The target is Immunity protein 70, a bacterial protein, and the sequence used here may represent a single domain of it. Its binding site combines helical residues, neighbouring loops and strands from both ends of the chain.

Target sequence: MAVGFKVGFLWYQIGSGDFLHCFFSTVAVNLENNSWGSRFPLIMNQLYQGSLESENVSKALIELNTIKEELRKISPNKVIWDIDDIKKLPPWGDNISKDITDLSNYFVTSDGEDFLTLFKHALEKSQELGLPIEIESL

The binder was an antibody Fv, starting from these sequences: VH: QVQLVQSGAEVKKPGASVKVSCKAFGYFFTTYWMHWVRQAPGQGLEWVGWIIGQNGETNYAQKFQGRVTMTRDTSISTAYMELSRLRSDDTAVYYCARQRHLDGSFDIWGQGTMVTVSS VL: DIQMTQSPSSVSASVGDRVTIACRASESVSLRLNWYQQRPGKAPQLLIYAASYLESGVPSRFSGSGSGTDFTLTINSLQPEDFATYYCQQSRSQRRTFGGGTKLEIK

Backbone model:
């Protein structure tokens, strides 16, 4: 199942739903101490549940920047594939590029883009156009 | 073992209130949202609302606004649903259910609590 | 709220039959559609999530398909334990809604 961010007619390709869930699981465990949405409710609760209204995007950008800066300090081996089944490992195991140094650059989209950069661009476009940002599947 | 255990059956008169509990075992209660769903005898499933275990935020179906209150006690991993001004058509089994993050499905359900409202 | 319409409301079938149950949403729910099985006197159990994924332990004779507004649950080669009521539920909205249910009865 392929997912992306949708802003009006614009599509930002992410990858599999499991990959996206990996990012959110990693944030919840490492940055929210398993207390989902306790620090980043706009991203973790509203956007992950399907959509975020454009009037909340400026606050969500602050959340995302904080996520990025804190993930930069965390080793790739702290990635959490699935908070709903913590025994599961990523399909690629620990076979990752040498260019990946921490969790801030760990997430690469199916198109080879830096996920956090793409995420920021999608939020900025939502704010620019005054349209909600949505997570949709093809 | 992950499970949800609910309080026992209740018999109430019209106009009274009932409070049903749902205790979580085997997972971090504050990680998940909890939903309440009811089912009148011979009828389908009806969503009542949710509570976020972490912060206590709630959202109720319009039909129940003003009559339902959902709370939780994180120290004992327990969610509560209180329904006031009971009517005979509130007679139902009331379920709690955990929302899984991957897909938003209800992957774990309590056993149900029968609430009977009769004069 | 998003309205969920299930059809048929009941179906009579024999062991070994193939049964199809339909679920329609009043607006697109993408793939955010779940199916539950409820045996008499029991709590519902998750059967299928995200339109087509089987929950752990669910037999392969169950399958789900669809996207957007139209969804289908199919049971191939019915078994005695499959006679139950089936509910679809959308999870696109935080305010969940269920279909009216489909009771599957032995013929």
């Amino acid at each position: 199942m392929a997912v992306g961010f949708k802003v009006g007619f614009l599509w930002y390709q992410i990858g599999s739903g499991d990959f996206l869930h990996c990012f959110f699981s990693t944030v919840a465990v490492n940055l929210e101490n398993n207390s989902w949405g306790s620090r980043f409710p706009l991203i973790m609760n509203q956007l992950y549940q399907g959509s975020l209204e454009s009037e909340n995007v400026s606050k969500a950008l602050i959340e995302l920047n904080t996520i990025k800066e804190e993930l930069r300090k965390i080793s790739p081996n702290k990635v959490i594939w699935d908070i709903d089944d913590i025994k599961k490992l990523p399909p690629w195991g620990d076979n990752i590029s040498k260019d990946i140094t921490d969790l801030s650059n760990y997430f690469v989209t199916s198109d080879g883009e830096d996920f956090l950069t793409l995420f920021k661009h999608a939020l900025e476009k939502s704010q620019e156009l005054g349209l909600p940002i949505e997570i949709e599947s093809l | 073992q992950v499970q949800l255990v609910q309080s026992g059956a209740e018999v109430k008169k019209p106009g009274a209130s009932v409070k049903v509990s749902c205790k979580a075992f085997g997972y971090f209660f504050t990680t998940y949202w909890m939903h309440w769903v009811r089912q009148a005898p011979g009828q389908g499933l009806e969503w009542v609302g949710w509570i976020i275990g972490q912060n206590g935020e709630t959202n109720y179906a319009q039909k129940f606004q003003g009559r339902v209150t959902m709370t939780r006690d994180t120290s004992i991993s327990t969610a509560y649903m209180e329904l006031s001004r009971l009517r005979s058509d509130d007679t139902a089994v009331y379920y709690c259910a955990r929302q899984r993050h991957l897909d938003g499905s209800f992957d774990i359900w309590g056993q149900g609590t029968m609430v009977t409202v009769s004069s | 709220d998003i309205q969920m319409t299930q059809s048929p409301s009941s179906v009579s079938a024999s062991v070994g039959d193939r049964v199809t149950i339909a679920c329609r949403a009043s607006e697109s729910v993408s793939l955010r559609l779940n199916w539950y099985q409820q045996r008499p006197g029991k709590a519902p159990q998750l059967l299928i999530y995200a339109a087509s994924y089987l929950e752990s332990g669910v037999p392969s004779r169950f399958s789900g398909s669809g996207s957007g507004t139209d969804f289908t649950l199919t049971i191939n080669s019915l078994q005695p334990e499959d006679f139950a009521t089936y509910y679809c539920q959308q999870s696109r909205s935080q305010r969940r809604t269920f279909g009216g249910g489909t009771k599957l009865e032995i013929k």

All structures and binding effects described here were predicted by computation, and none was measured in an experiment. Binder residues carry the prefix H: for the heavy chain or L: for the light chain, while target residues have no prefix. Numbering runs sequentially along each chain.

In the starting model, H:F28, H:T31 and H:Y32 of CDR-H1 met N34, I83 and D84, while H:W33 rested on N45. H:Q54 of CDR-H2 lay against S35 and S38. CDR-H3, from H:Q99 to H:L102, reached Q49, D84, W36 and H21. The light chain touched M1 and S137, and L:R92 formed salt bridges with E134 and E136. Each variant was made from, and ranked against, the best design so far, called the reference.

In trial 1, the H:R100F variant was predicted to engage the target far less strongly than the starting design. The CDR-H3 arginine had lain against D84, whereas the phenylalanine variant could not be placed reliably on the target. A positive side chain probably suits this acidic neighbourhood better than a nonpolar ring does. The arginine stayed.

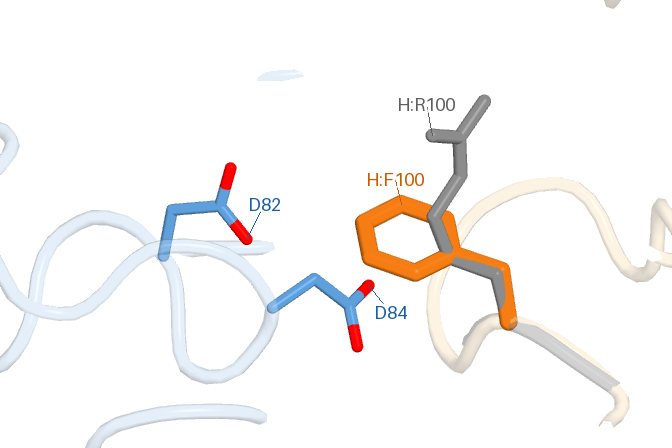
H:R100F is shown near D82 and D84, with the variant laid onto the earlier pose, the old side chain gray, the new one orange and target residues blue. In every panel, a dashed line is a polar contact in that particular model; a bond that most other predictions lack is treated as absent in the text.

For H:L102F/L:L31K, in trial 2, predicted affinity was far higher than that of the reference. H:L102 had touched H21 and hydrogen-bonded to D84 through its backbone. The phenylalanine instead nestled among M1, V3, L20, Y48 and I135, with a backbone-to-backbone hydrogen bond to Y48. In CDR-L1, the lysine lay against L138, where the leucine had met M1 and S137, and L:S30 gained a hydrogen bond to E136. An aromatic ring in a largely hydrophobic pocket is a plausible explanation, although neither replacement was tested alone. Both were carried forward in the new reference.

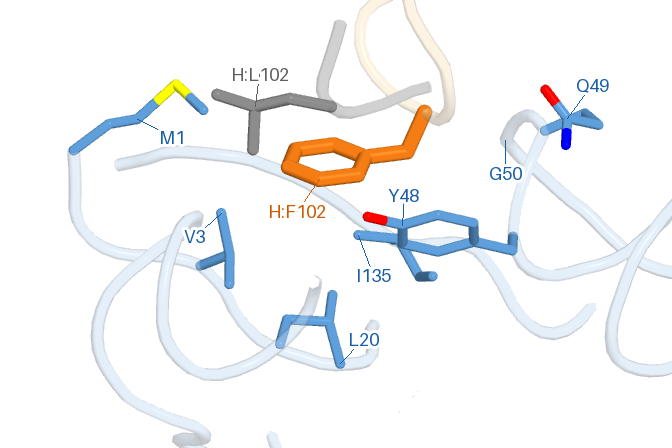
H:L102F is shown among M1, V3, L20, Y48 and I135, with the old binder laid onto the new pose.

Trial 3 changed the binder by H:Q54R, and a large impairment of modelled binding followed. The glutamine had rested against W36 and S38, but arginine left the binding arrangement uncertain. Its greater length or its charge may fit poorly against this target loop. The reference was unchanged.

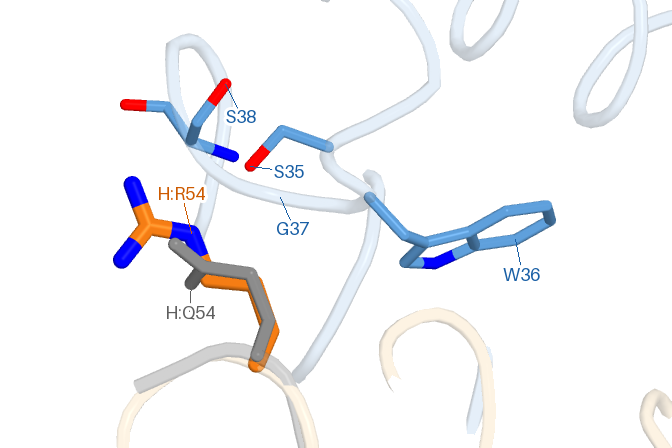
H:Q54R is shown beside the target loop from S35 to S38.

The H:F28T variant of trial 4 was predicted to bind much more weakly than the reference. Phenylalanine had leaned on I83 while its backbone hydrogen-bonded to D84, and threonine merely grazed N34. A short, polar side chain probably could not supply the nonpolar contact that I83 offers room for, and the variant was set aside.

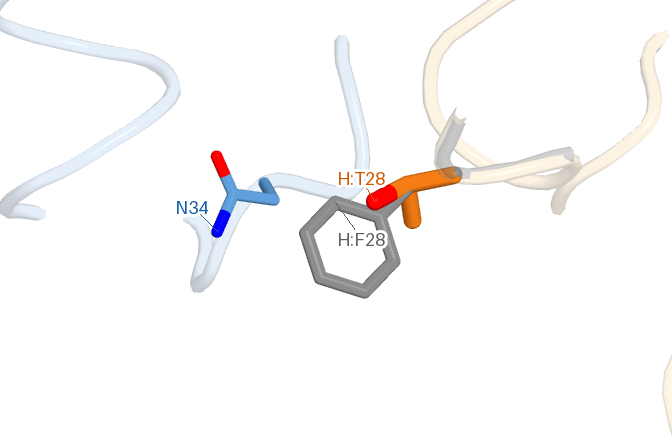
H:F28T is shown near N34, with the old binder laid onto the new pose.

With H:W33N, in trial 5, computed affinity fell far below that of the reference. The CDR-H1 tryptophan had covered Q49 on a target helix, and the asparagine variant had no dependable bound arrangement. Even a polar target residue can benefit from a broad ring lying along it, which asparagine presumably could not imitate. Tryptophan was retained.

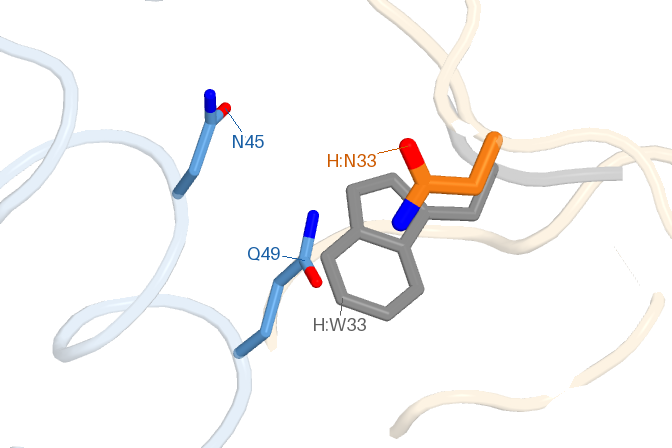
H:W33N is shown with N45 and Q49.

Trial 6 introduced H:F28L, with essentially no net effect on predicted binding. Leucine preserved the contact with I83, although the backbone hydrogen bond to D84 was absent. Taken with the threonine result, this suggested that the position needed hydrophobic bulk more than an aromatic ring. The reference kept its phenylalanine.

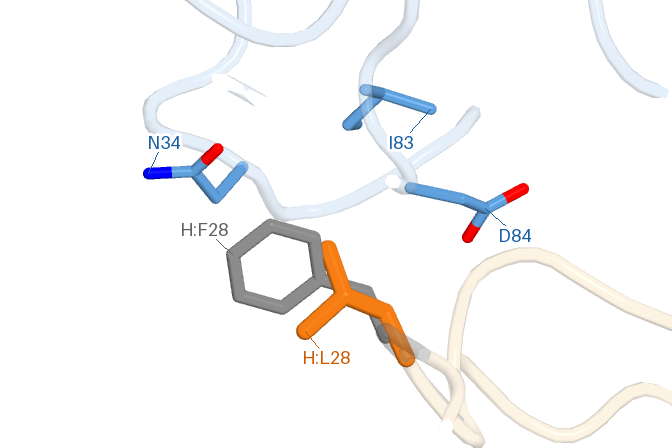
H:F28L is shown with N34, I83 and D84.

In trial 7, the H:H101P variant engaged the modelled target far less strongly than the reference did. This CDR-H3 histidine had touched both W36 and Y48, whereas proline reached only Y48. Proline lacks the flat, hydrogen-bonding ring of histidine and also restricts the backbone, and either difference could have mattered. It was not adopted.

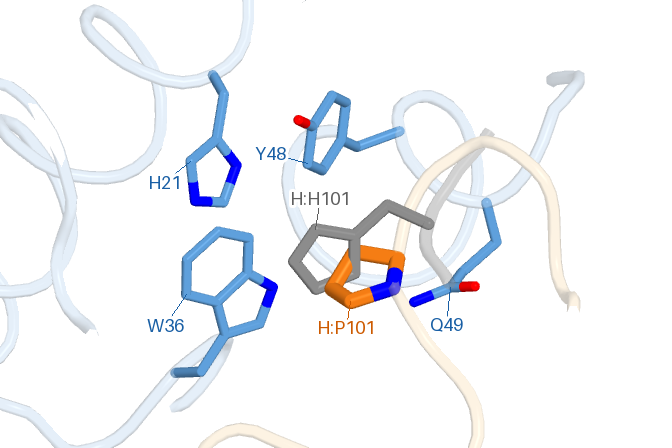
H:H101P is shown with H21, W36, Y48 and Q49.

For H:G53P, in trial 8, predicted affinity was higher than that of the reference. Neither residue made a steady contact with the target, so contacts did not explain the result. Exchanging flexible glycine for proline may have steadied CDR-H2 in a shape suited to binding. This variant became the reference.

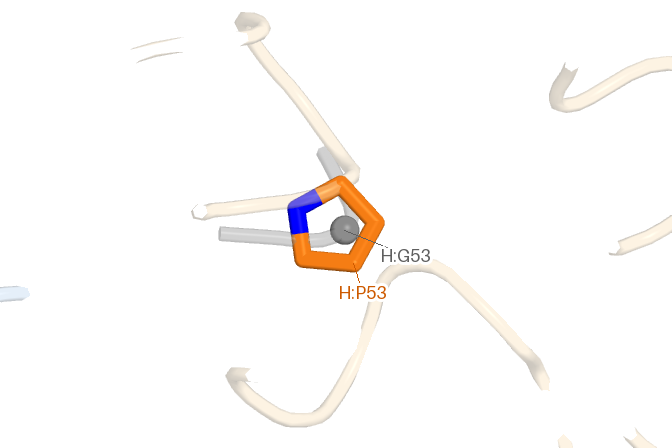
H:G53P is shown with no target residue close enough to be drawn.

Trial 9 made the replacement H:W33G, and predicted binding was severely impaired. Tryptophan had spanned N45 and Q49, and without its side chain the binder could not be positioned with confidence. As with asparagine, loss of the large ring surface was the likely cause. The reference stood.

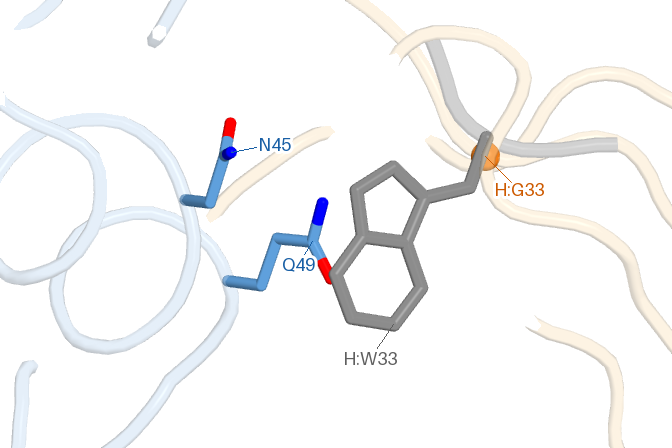
H:W33G is shown beside N45 and Q49.

The L:Y53N variant of trial 10 was expected to hold the target less strongly than the reference. The CDR-L2 tyrosine had contacted M1 and S137 and hydrogen-bonded to the backbone of L138. Asparagine kept only M1, and H:F102 also lost its contact with L20. The shorter side chain apparently covered less of the surface where the target's two ends meet, at a cost in this design. Tyrosine stayed.

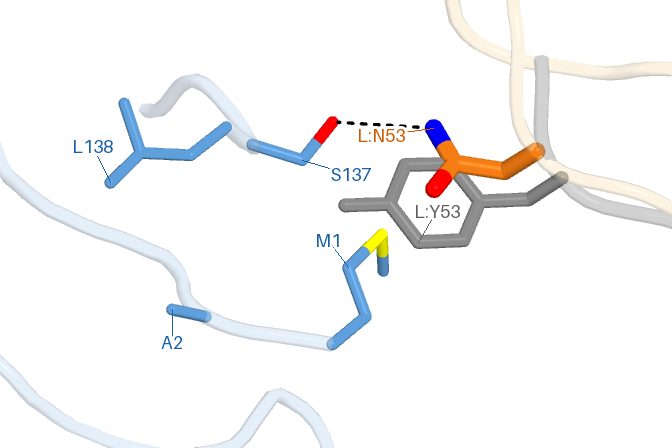
L:Y53N is shown with M1, A2, S137 and L138.

With H:D103P, in trial 11, computed affinity rose above that of the reference. Aspartate had no consistent partner on the target, while proline settled against M1. Elsewhere, H:H101 gained hydrogen bonds to W36 and Q49, and H:T31 gained contact with I83. Meanwhile H:F102 lost V3 and L20, and L:Y53 lost S137. Proline may have helped both by offering methionine a nonpolar surface and by shaping CDR-H3. It was carried forward into the new reference.

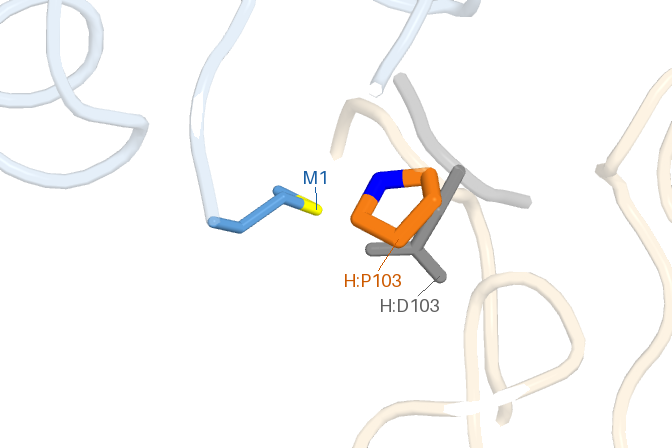
H:D103P is shown next to M1.

Trial 12 applied L:Y53N to this updated reference, and predicted binding remained about the same. Asparagine again kept M1 and gave up the hydrogen bond to L138. This time, however, the contacts with S137 and L20 were already absent, so there may have been less to lose. The cost of a replacement can depend on the design that receives it. The reference was left as it was.

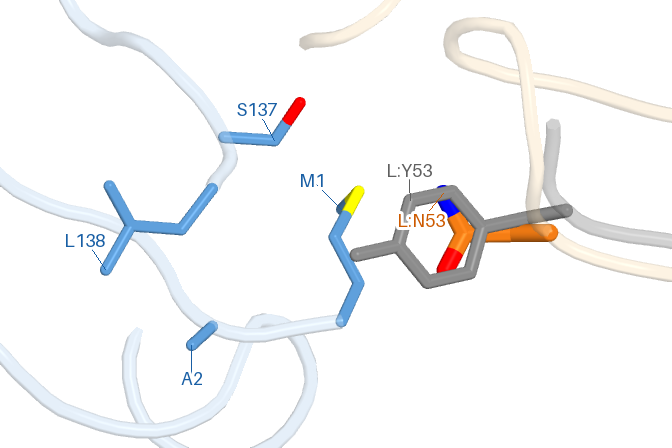
L:Y53N is shown near M1, A2, S137 and L138.

In trial 13, the L:R32L variant was predicted to engage the target about as strongly as the reference. The CDR-L1 arginine had touched G50, hydrogen-bonded to the backbones of G50 and I135, and formed a salt bridge with E136. Leucine made no lasting contact, and H:H101 gained packing against Q49 while losing its hydrogen bond to W36. The contacts did not explain why so little changed, although polar bonds often barely repay the cost of shedding water. Arginine was retained.

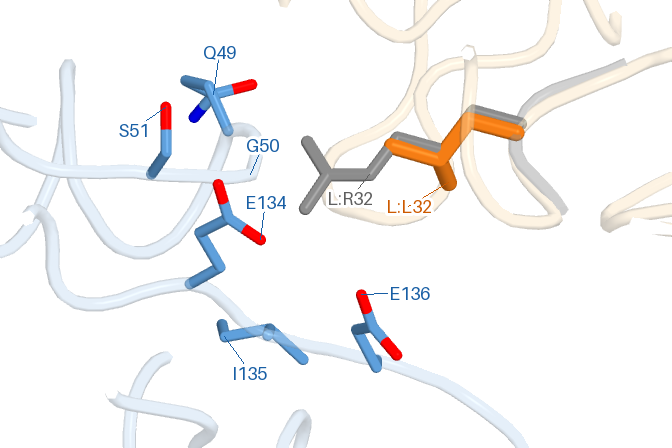
L:R32L is shown with Q49 to S51 and E134 to E136.

For H:F102R, in trial 14, predicted affinity was far lower than that of the reference. Phenylalanine had sat against M1, Y48, I135 and E136, with its backbone bonded to Y48. Arginine instead met D18 and H21 and formed salt bridges with D18 and D82. The binder shifted, bringing H:T30 against S35 and W36, while H:F28 lost I83, H:T31 lost W36 and H:H101 lost its hydrogen bond to W36. The new charge pairs apparently could not make up for leaving the pocket, and the variant was dropped.

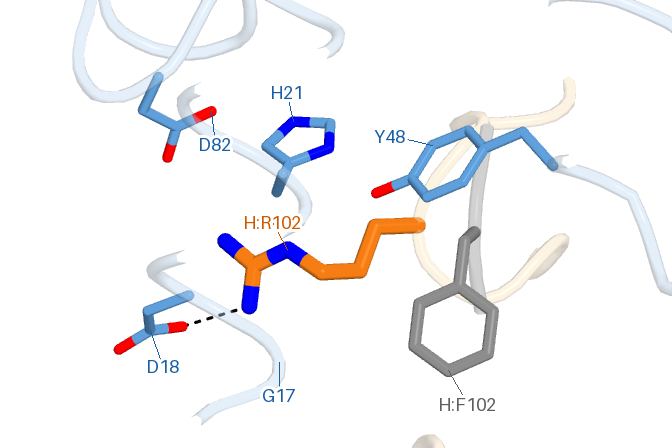
H:F102R is shown with D18, H21, Y48 and D82, with the old binder laid onto the new pose.

Trial 15 changed the same position by H:F102H, which greatly impaired modelled binding. Histidine kept the backbone bond to Y48 and the contacts with Y48, I135 and E136, and it added a hydrogen bond to S137. Contact with M1 disappeared, as did the bond from H:H101 to W36. Since a smaller, more polar ring fared poorly in much the same place, the pocket probably rewarded hydrophobic surface. Phenylalanine stayed.

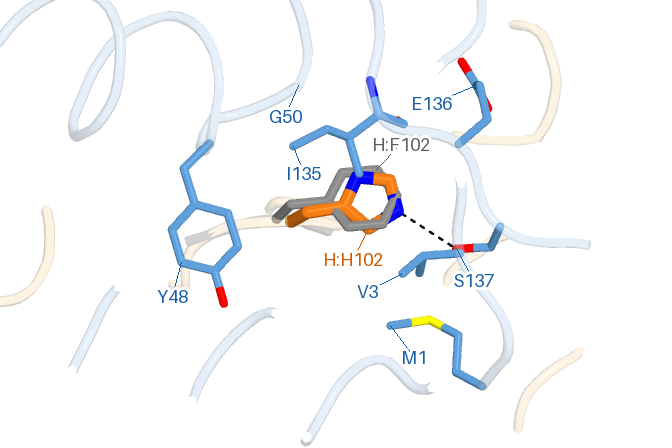
H:F102H is shown among M1, Y48, I135, E136 and S137.

The H:T31V/H:H101P variant of trial 16 was predicted to bind far less strongly than the reference. Valine touched W36 and I83 just as threonine had. Proline still lay against W36 and Y48 but lacked the histidine's hydrogen bonds to W36 and Q49. Next to it, H:F102 gained V3 but lost its backbone bond to Y48, and H:P103 lost M1. The changes clustered in CDR-H3, though this trial alone could not separate the two replacements. Neither was kept.

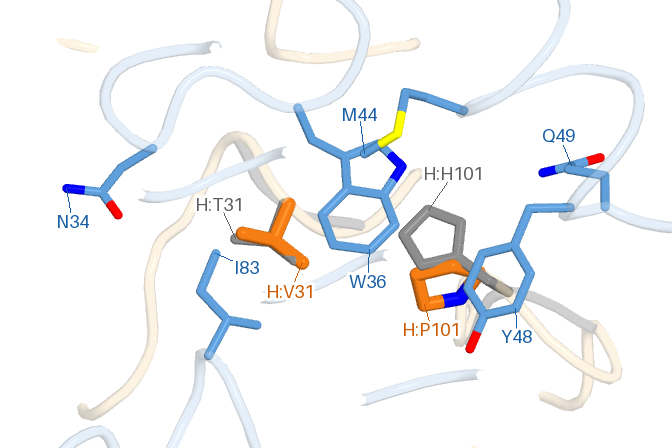
H:T31V/H:H101P is shown with N34, W36, Y48, Q49 and I83.

With H:H101P alone, in trial 17, computed affinity was also far below that of the reference. Proline again touched W36 and Y48 without the histidine's hydrogen bonds. H:F102 gained V3 but lost E136 and its backbone bond to Y48. Proline was therefore sufficient for a large predicted loss, probably because it removed the histidine ring and disturbed the adjacent backbone. The effect of H:T31V by itself remained unknown, and the reference stood.

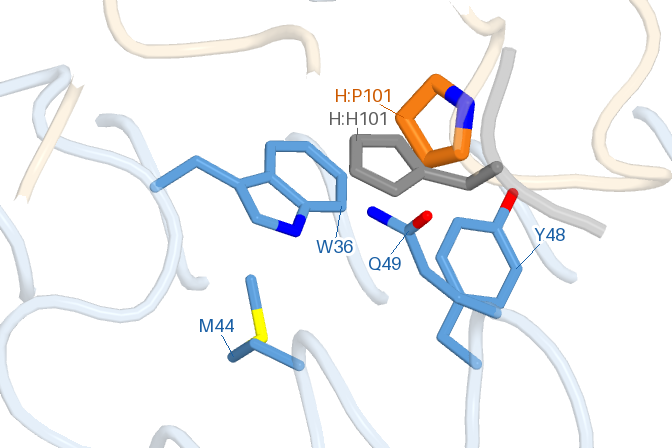
H:H101P is shown with W36, M44, Y48 and Q49.

The best design overall came from trial 11. It carried H:G53P/H:L102F/H:D103P/L:L31K and ranked far above the start in predicted binding.

Final sequences: VH: QVQLVQSGAEVKKPGASVKVSCKAFGYFFTTYWMHWVRQAPGQGLEWVGWIIPQNGETNYAQKFQGRVTMTRDTSISTAYMELSRLRSDDTAVYYCARQRHFPGSFDIWGQGTMVTVSS VL: DIQMTQSPSSVSASVGDRVTIACRASESVSKRLNWYQQRPGKAPQLLIYAASYLESGVPSRFSGSGSGTDFTLTINSLQPEDFATYYCQQSRSQRRTFGGGTKLEIK

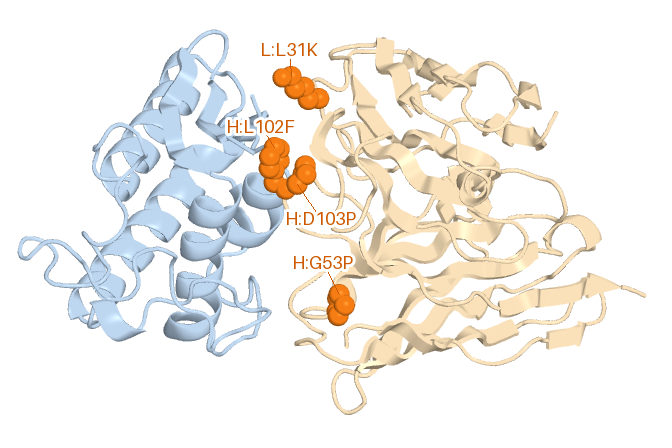
The whole final complex is shown with the target pale blue, the binder pale orange and the side chains that differ from the start as orange spheres.

Against this target, the predictions favored an interface centred on CDR-H3. H:F102 supplied a hydrophobic ring among M1, Y48 and I135, along with a backbone bond to Y48. H:H101 combined packing on W36 and Y48 with hydrogen bonding, and arginine was much preferred to phenylalanine at H:100. In CDR-H1, the predictions favored tryptophan at H:33 across N45 and Q49, and a sizeable hydrophobic residue, phenylalanine or leucine, at H:28 against I83. Glutamine suited H:54 beside S38. Proline was favored at H:53 and H:103, possibly through loop shape.

The light chain covered the target's two ends and the acidic strand bearing E134 and E136, and it appeared more tolerant. In the final design, L:R32 and L:Y53 each accepted a replacement with little predicted change, while the contribution of L:K31 was never isolated. The predictions argued against polar or charged residues at H:102, proline at H:101, arginine at H:54 and small side chains at H:28 or H:33. At H:102 in particular, they favored keeping the hydrophobic fit over adding a hydrogen bond or salt bridge.